The starting design is a 123-residue nanobody (VHH) that sits against a nuclear transport factor 2 family protein from Pseudomonadota.

Target sequence: MSEIKPGTRATQSVLDHHLNAFPQGIEELLKDYDESSALVTPDKTFKGRKEIEGFFQAFLDGADPAFWPAFRITSMSTVGEVAYLVWEAKPFVPMATDTLYVRDGKIAVQTFTAFSA

Starting design: EVQLVESGGGLVQPGGSLRLSCAASGFDISLSNMSWVRQAPGKGLEWIGVILFFGTIYYNPSLKSLVTISRDNSKNTLYLQMNSLRAEDTATYYCARVKPKGGYGDPNGLDIWGQGTTVTVSS

Computed backbone of the complex, before any changes:
Amino acid sequence: MSEIKPGTRATQSVLDHHLNAFPQGIEELLKDYDESSALVTPDKTFKGRKEIEGFFQAFLDGADPAFWPAFRITSMSTVGEVAYLVWEAKPFVPMATDTLYVRDGKIAVQTFTAFSA
Amino acid sequence: EVQLVESGGGLVQPGGSLRLSCAASGFDISLSNMSWVRQAPGKGLEWIGVILFFGTIYYNPSLKSLVTISRDNSKNTLYLQMNSLRAEDTATYYCARVKPKGGYGDPNGLDIWGQGTTVTVSS
Repeated sequence: MSEIKPGTRATQSVLDHHLNAFPQGIEELLKDYDESSALVTPDKTFKGRKEIEGFFQAFLDGADPAFWPAFRITSMSTVGEVAYLVWEAKPFVPMATDTLYVRDGKIAVQTFTAFSA
Repeated sequence: EVQLVESGGGLVQPGGSLRLSCAASGFDISLSNMSWVRQAPGKGLEWIGVILFFGTIYYNPSLKSLVTISRDNSKNTLYLQMNSLRAEDTATYYCARVKPKGGYGDPNGLDIWGQGTTVTVSS
């Protein structure tokens, strides 16, 4: 069995940075991604930093003033190179999930799904 | 050129249904928050709902039971399904894009509007 060396700790560090980067803006958010990164959603897959920038720019620009005060993480776990979180921002987003696969200090693959009420 | 074009309006009997379409060009609706708004004759604007770019939908609570918003990103088109229509649903219906930092239920938070399509519910 591969020891969970710094992998779990590095994974948690990347997740923590990802979450803390939102108030700092798009340049800080993109530090966790590179050209091999992919963000998978039900509607499309965003590949590479340029397309992922488009996603997060839309996210940062599009939030209602009441969105961020309502944002809360309801579950968070890290196992090896994978981080998983569940969050909400009611009444806009009753529930959403993200999975982050972290490799070499970067988010190699992220999934994102938001559910309607 | 950024443009929204609504269609599907017309005359409908009470109790009937209509699906309105909003074709977008010049921008990608899959990266925009999109809203429906209506204006009854002689009345102010009434916000119907918003679909967030990642697919979640939030409705005006007073209209939630009457309408369904959806979209087809491959056709760059937004839809409004209306059911069980009554005379008070007679209005011009607009689709619009939520501007950066715009409030979802605030007409001033919308930066690109269609020309509107008129729905008349008449017995």

All structures and binding changes here are computed predictions, not laboratory measurements. Residues are numbered sequentially along each chain, not by an antibody scheme.

From CDR1, binder L31 rests on target F46 and A58, and binder N33 hydrogen-bonds to the backbone of target G62. CDR2 sets F53, F54 and Y58 against a largely hydrophobic surface, while the backbone of its I57 bonds to target S116. CDR3 runs along target residues 60 to 64 using P100, K101 and Y104. Framework R71 forms a salt bridge with target D43. Each design is compared with the current lead, initially this starting sequence.

Q: Is Y104R predicted to be beneficial, detrimental or neutral?

A: Strongly detrimental. In CDR3, Y104 lies against target A63, D64 and F92 and hydrogen-bonds to the backbone of target G62 and D64. With arginine, no reliable binding pose emerges. A flexible, charged chain probably cannot replace a flat ring here.

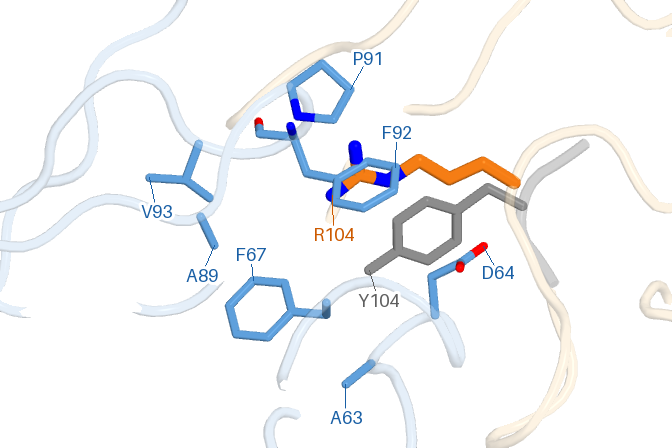
Y104R laid onto the starting pose near target A63, D64 and F92, with the old side chain gray, the new one orange and target residues blue. The close-ups each come from a single predicted structure, whose polar contacts are dashed; the text follows the consensus of the predictions, so the two can differ.

Q: Is predicted binding gained or reduced with T56I?

A: Greatly reduced. T56 in CDR2 only grazes target residues 92 to 94 and 114 to 116, and the isoleucine design cannot be placed with confidence. The larger side chain may crowd the site, though such light contacts do not establish a cause.

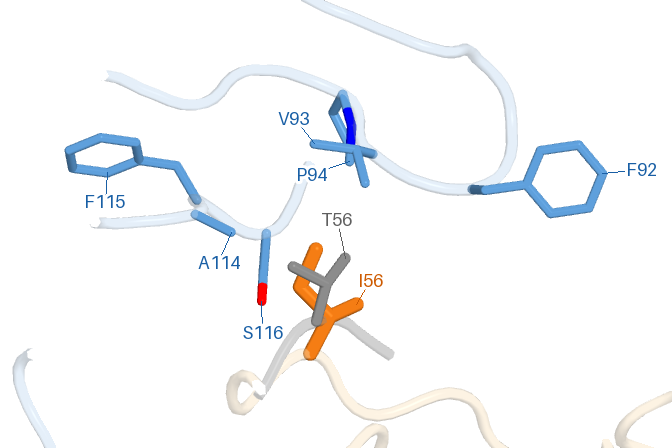
T56I beside target F92, P94, A114, F115 and S116.

Q: Is F53N expected to increase affinity for the target?

A: No, a large decrease is expected. F53 in CDR2 leans on F55, A58 and F59 of a target helix. Asparagine yields no dependable pose, plausibly because a small polar amide covers this hydrophobic face poorly.

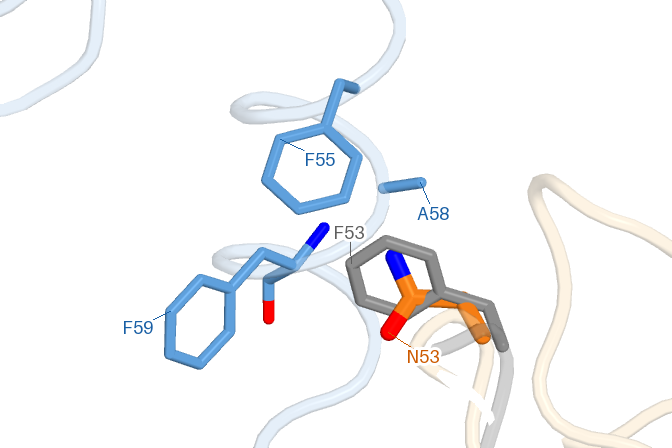
F53N facing target F55, A58 and F59.

Q: Does P100G count as a gain, a loss or neutral for modelled binding?

A: A large loss. P100 in CDR3 sits against target D61, and with glycine the binding arrangement becomes uncertain. Proline restricts a backbone whereas glycine frees it, so the loop may lose its shape.

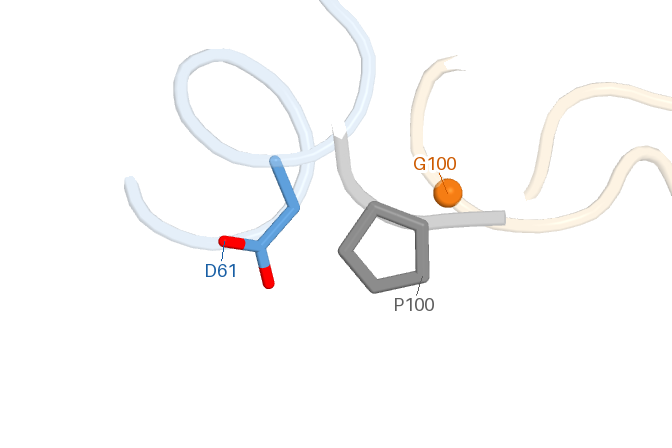
P100G next to target D61.

Q: If the current lead acquires G103S, which way would predicted binding move?

A: Sharply upward, and this design becomes the current lead. G103 in CDR3 merely brushes target D64 and P65, whereas serine hydrogen-bonds to D64. Binder P100 loses its packing against target D61, and binder Y104 against target A63. The new bond, perhaps helped by a less flexible loop, appears to outweigh those losses.

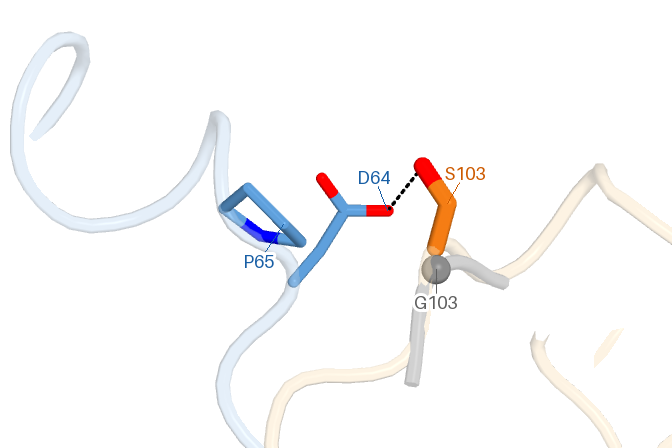
G103S with target D64 and P65.

Q: If we make Y58L, do we lose predicted affinity?

A: Yes, it falls steeply. Y58 in CDR2 spans target P91 and F92, but leucine reaches only F92. Binder I57 loses its bond to target S116, and binder Y104 loses some of its hydrogen bonding to target G62 and D64, although binder P100 regains target D61. The ring may help position the whole interface.

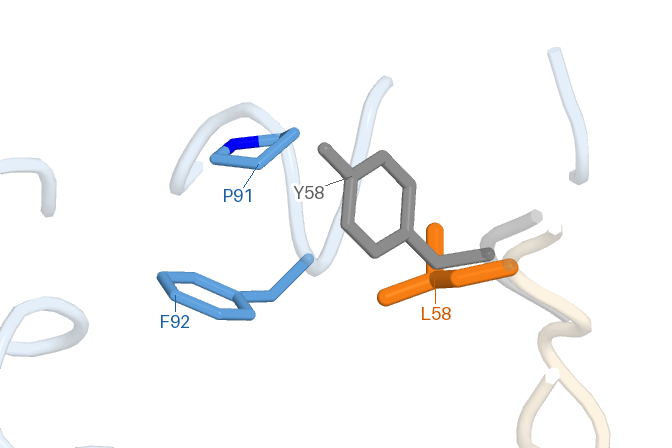
Y58L beside target P91 and F92.

Q: Which label fits the prediction for F54R: beneficial, detrimental or neutral?

A: Detrimental, by a wide margin. F54 in CDR2 nestles among target F59, V93, F112 and A114, and the arginine design finds no convincing pose. Burying a charge in this hydrophobic pocket is probably too costly, even with target D43 nearby.

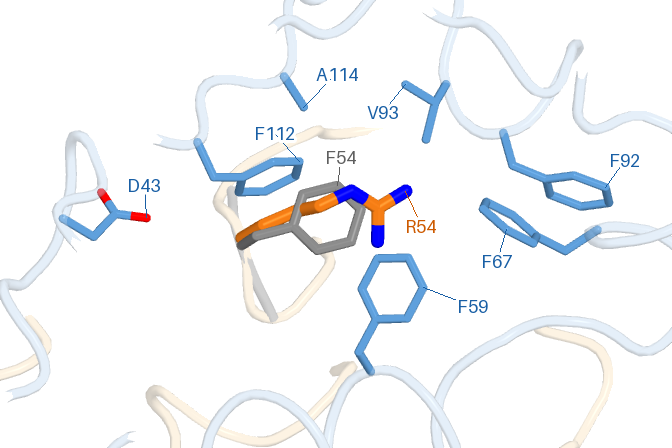
F54R among target D43, F59, V93, F112 and A114.

Q: With K101Y, is computed binding gained or reduced?

A: Much reduced. K101 in CDR3 hydrogen-bonds to the backbone of target L60 and pairs backbone to backbone with target D61. Tyrosine keeps only the D61 bond. Lysine's flexible, positive side chain may better suit the exposed carbonyls at the end of this target helix.

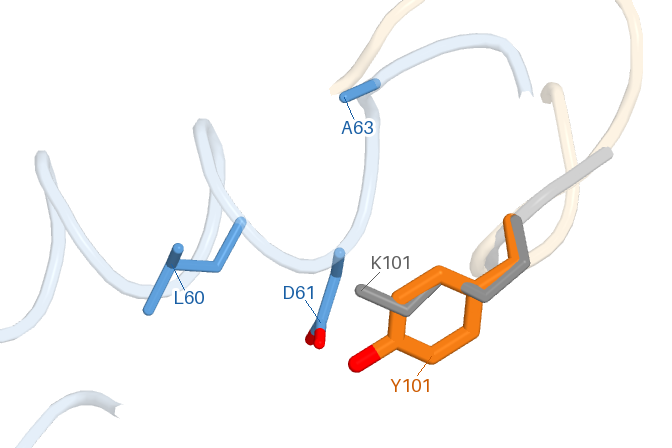
K101Y near target L60, D61 and A63.

Q: Should we expect T56N to raise affinity?

A: No, a decrease is expected. In the current lead, T56 rests against target S116. Asparagine contacts target A114 and S116 and hydrogen-bonds to S116 and to the backbones of target F92, F115 and S116. The added bonds do not explain the decline; they may fail to repay the cost of stripping water from the amide.

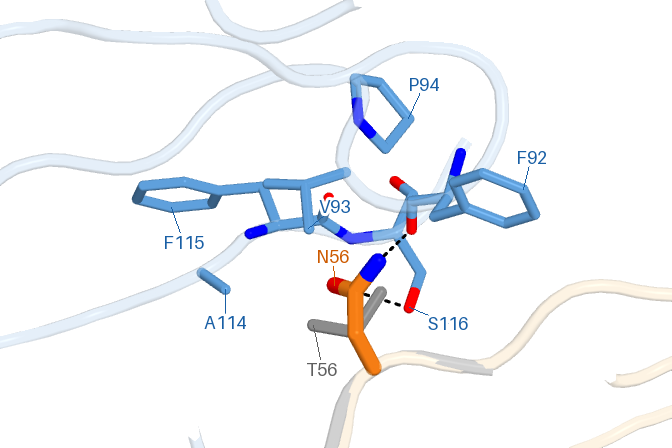
T56N with target F92, A114, F115 and S116.

Q: For predicted binding, is K101L a gain, a loss or neutral?

A: A heavy loss. The design has no trustworthy pose, so neither of lysine's links, to target L60 and D61, can be assumed to survive. Like tyrosine, leucine lacks the positive charge that may suit this helix end.

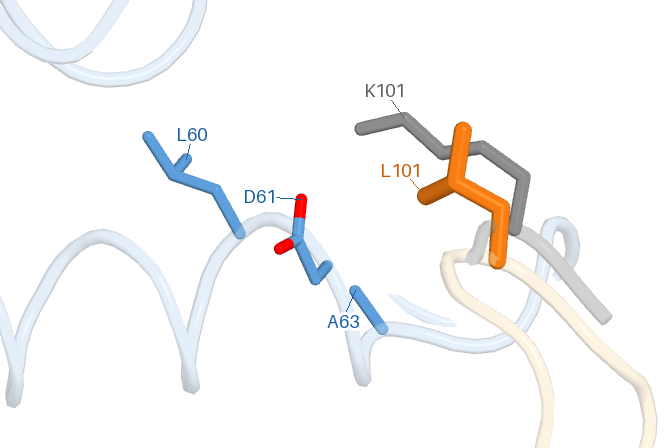
K101L beside target L60, D61 and A63.

Q: Suppose the current lead takes on L31V: where does modelled binding go?

A: Far downward. L31 in CDR1 touches target F46 and A58, and with valine the binder is no longer confidently placed. Valine is also hydrophobic but is shorter and branches nearer the backbone, which suggests that reach and shape matter.

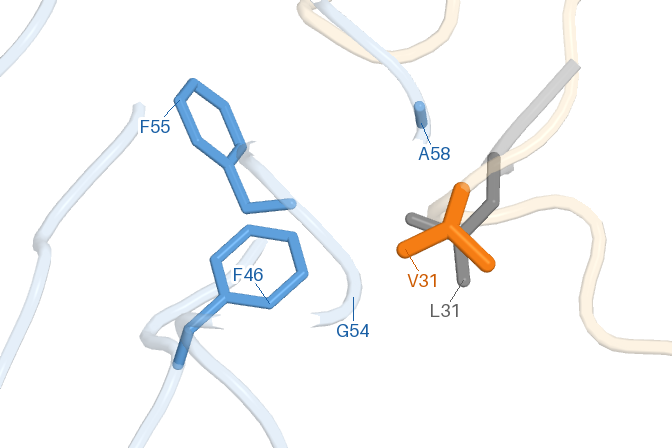
L31V near target F46, G54, F55 and A58.

Q: Does L31Q cost us predicted affinity?

A: Yes, a great deal. Glutamine has the length that valine lacks, yet it too gives no reliable pose. Its polar tip is probably a poor substitute for leucine against target F46 and A58.

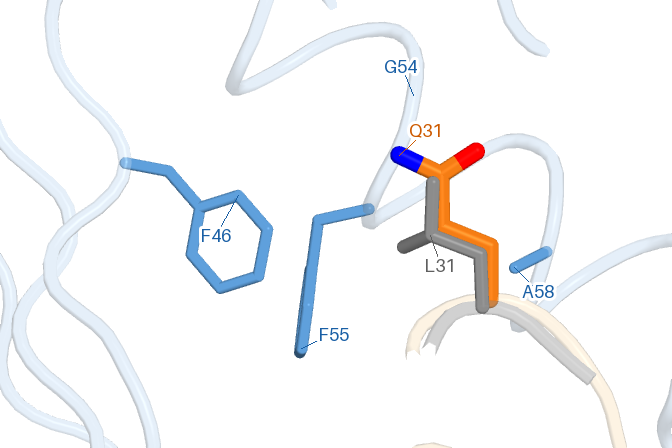
L31Q facing target F46, G54, F55 and A58.

Q: Is the computed effect of Y104F beneficial, detrimental or neutral?

A: Severely detrimental. Phenylalanine still lies against target D64 and F92, and its own backbone still bonds to D64, but the hydrogen bonds to the backbone of target G62 and D64 disappear. Since only the hydroxyl is removed, that group appears to be a major anchor for CDR3.

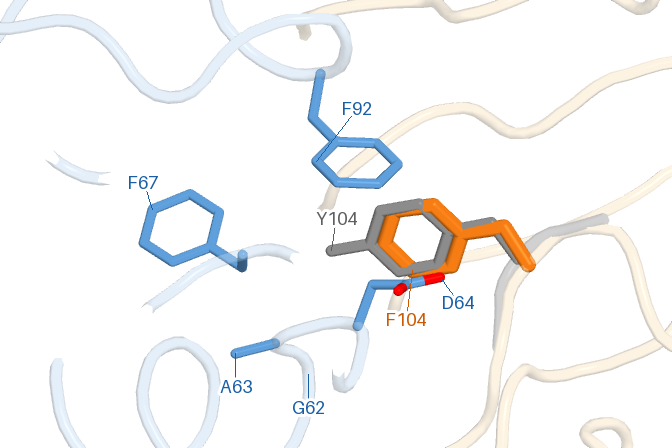
Y104F with target G62, D64 and F92.

Q: Is binding predicted to be gained or reduced with Y104G?

A: Drastically reduced. Glycine removes both the ring that meets target F92 and the hydroxyl that reaches the target backbone, leaving no credible pose. Together with arginine and phenylalanine, it suggests that the site needs the whole tyrosine.

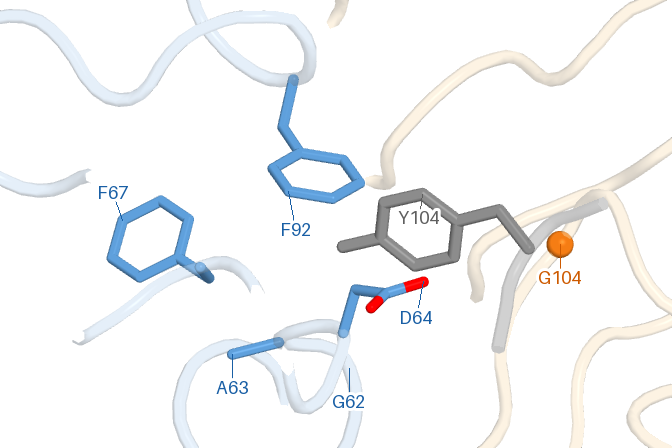
Y104G near target G62, D64 and F92.

Q: Is an increase in affinity expected from I57S?

A: Yes, an increase is expected, and this design, which retains G103S, becomes the current lead. Position 57 in CDR2 bonds to target S116 through its backbone both before and after, and binder P100 regains its contact with target D61. The contacts do not clearly explain the gain, though serine may be more comfortable than isoleucine where the side chain does no packing against the target.

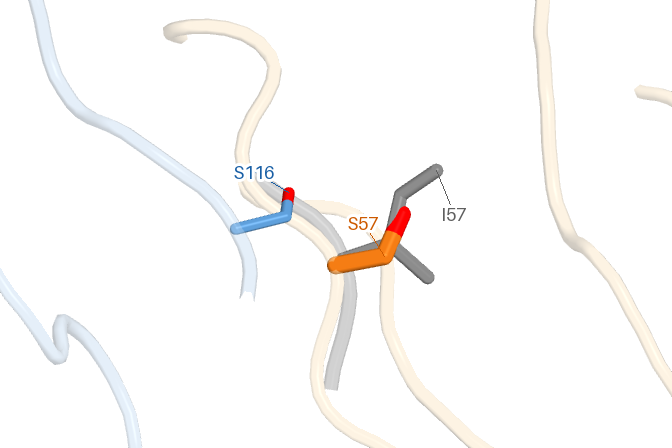
I57S next to target S116.

Q: With I57S in place, is Y58L a predicted gain, loss or neutral change?

A: Again a large loss. Leucine keeps target F92 and gives up target P91. Hydrogen bonds also vanish between binder S57 and target S116, and from binder S103 and the binder Y104 backbone to target D64. Disruption of both loops in both backgrounds strengthens the inference that this tyrosine supports more than its own contacts.

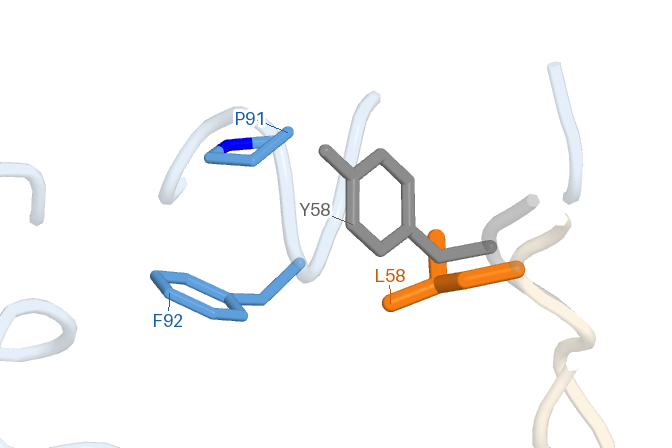
Y58L in the I57S background, with target P91 and F92.

Q: If T56V is added to the current lead, in which direction does predicted binding move?

A: Upward, and this design becomes the current lead. Replacing threonine's hydroxyl with a methyl shifts the packing from target S116 to target A114 and F115. A compact nonpolar group seems to fit best, with asparagine too polar and isoleucine perhaps too large, although the isoleucine result comes from the starting background.

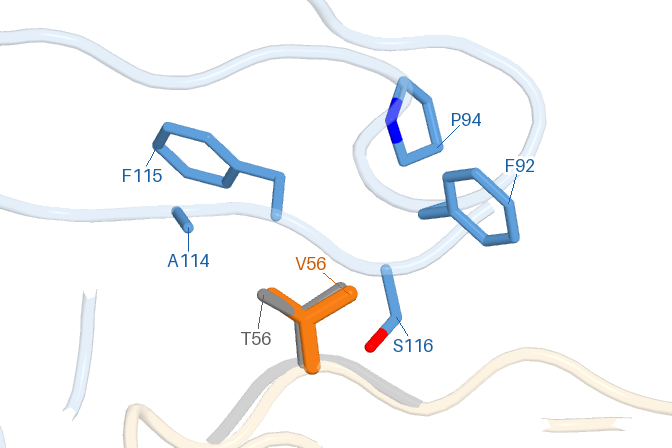
T56V beside target A114, F115 and S116.

Q: If we make L31S, is affinity predicted to fall?

A: Yes, sharply. Serine loses leucine's contact with target F46 and only skims target A58. Being both short and polar, it seems to combine the drawbacks of valine and glutamine.

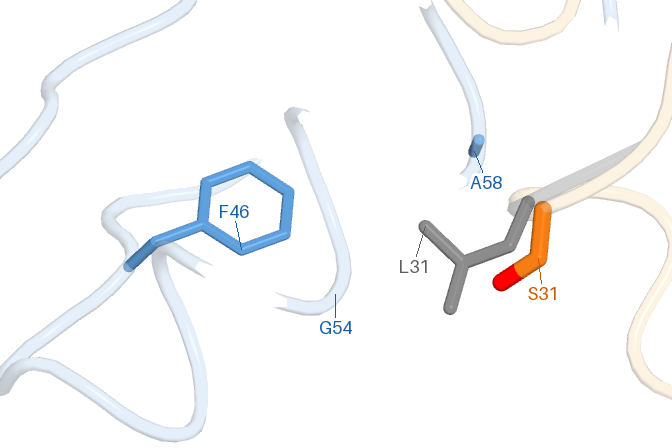
L31S near target F46, G54 and A58.

The best design overall carries T56V, I57S and G103S. It has a confidently modelled interface and is predicted to bind far better than the start.

Final design: EVQLVESGGGLVQPGGSLRLSCAASGFDISLSNMSWVRQAPGKGLEWIGVILFFGVSYYNPSLKSLVTISRDNSKNTLYLQMNSLRAEDTATYYCARVKPKGSYGDPNGLDIWGQGTTVTVSS

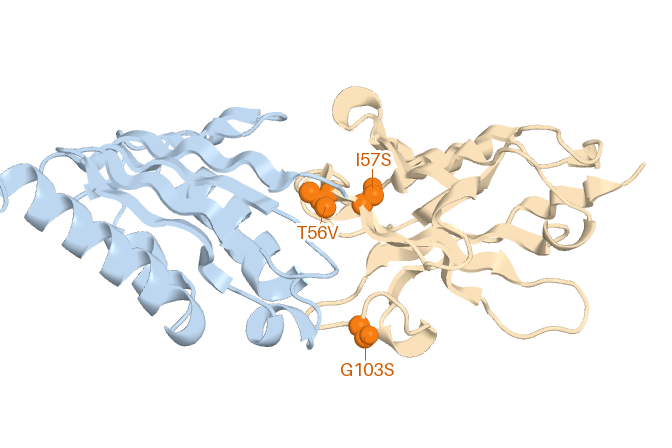
The whole final complex, with the target pale blue, the binder pale orange and the side chains changed by T56V, I57S and G103S as orange spheres.

Against this target, the predictions favor a hydrophobic core supplied by CDR1 and CDR2. Binder L31 reaches target F46 and A58, binder F53 covers the target helix, and binder F54 fills the pocket formed by target F59, V93, F112 and A114. Binder Y58 spans target P91 and F92. Alongside these, the favored choices are a compact valine at binder position 56, against target A114 and F115, and serine over isoleucine at 57, where the backbone makes the contact.

In CDR3, the predictions favor a restrained loop with well-placed polar groups: proline at 100, lysine at 101, a serine at 103 that bonds to target D64, and a tyrosine at 104 whose hydroxyl reaches the target backbone. The reason for lysine is less certain, since its bond to target L60 is absent from the final model. Binder N33 and R71 keep their polar contacts, but no mutation tests their importance.

The predictions argue against putting polar or charged groups in the hydrophobic core, shrinking binder L31 or Y58, placing glycine at binder positions 100, 103 or 104, and removing the hydroxyl of binder Y104. They also do not reward hydrogen bonds for their own sake: at binder position 56, nonpolar valine improves on threonine, while the more richly bonded asparagine falls behind it.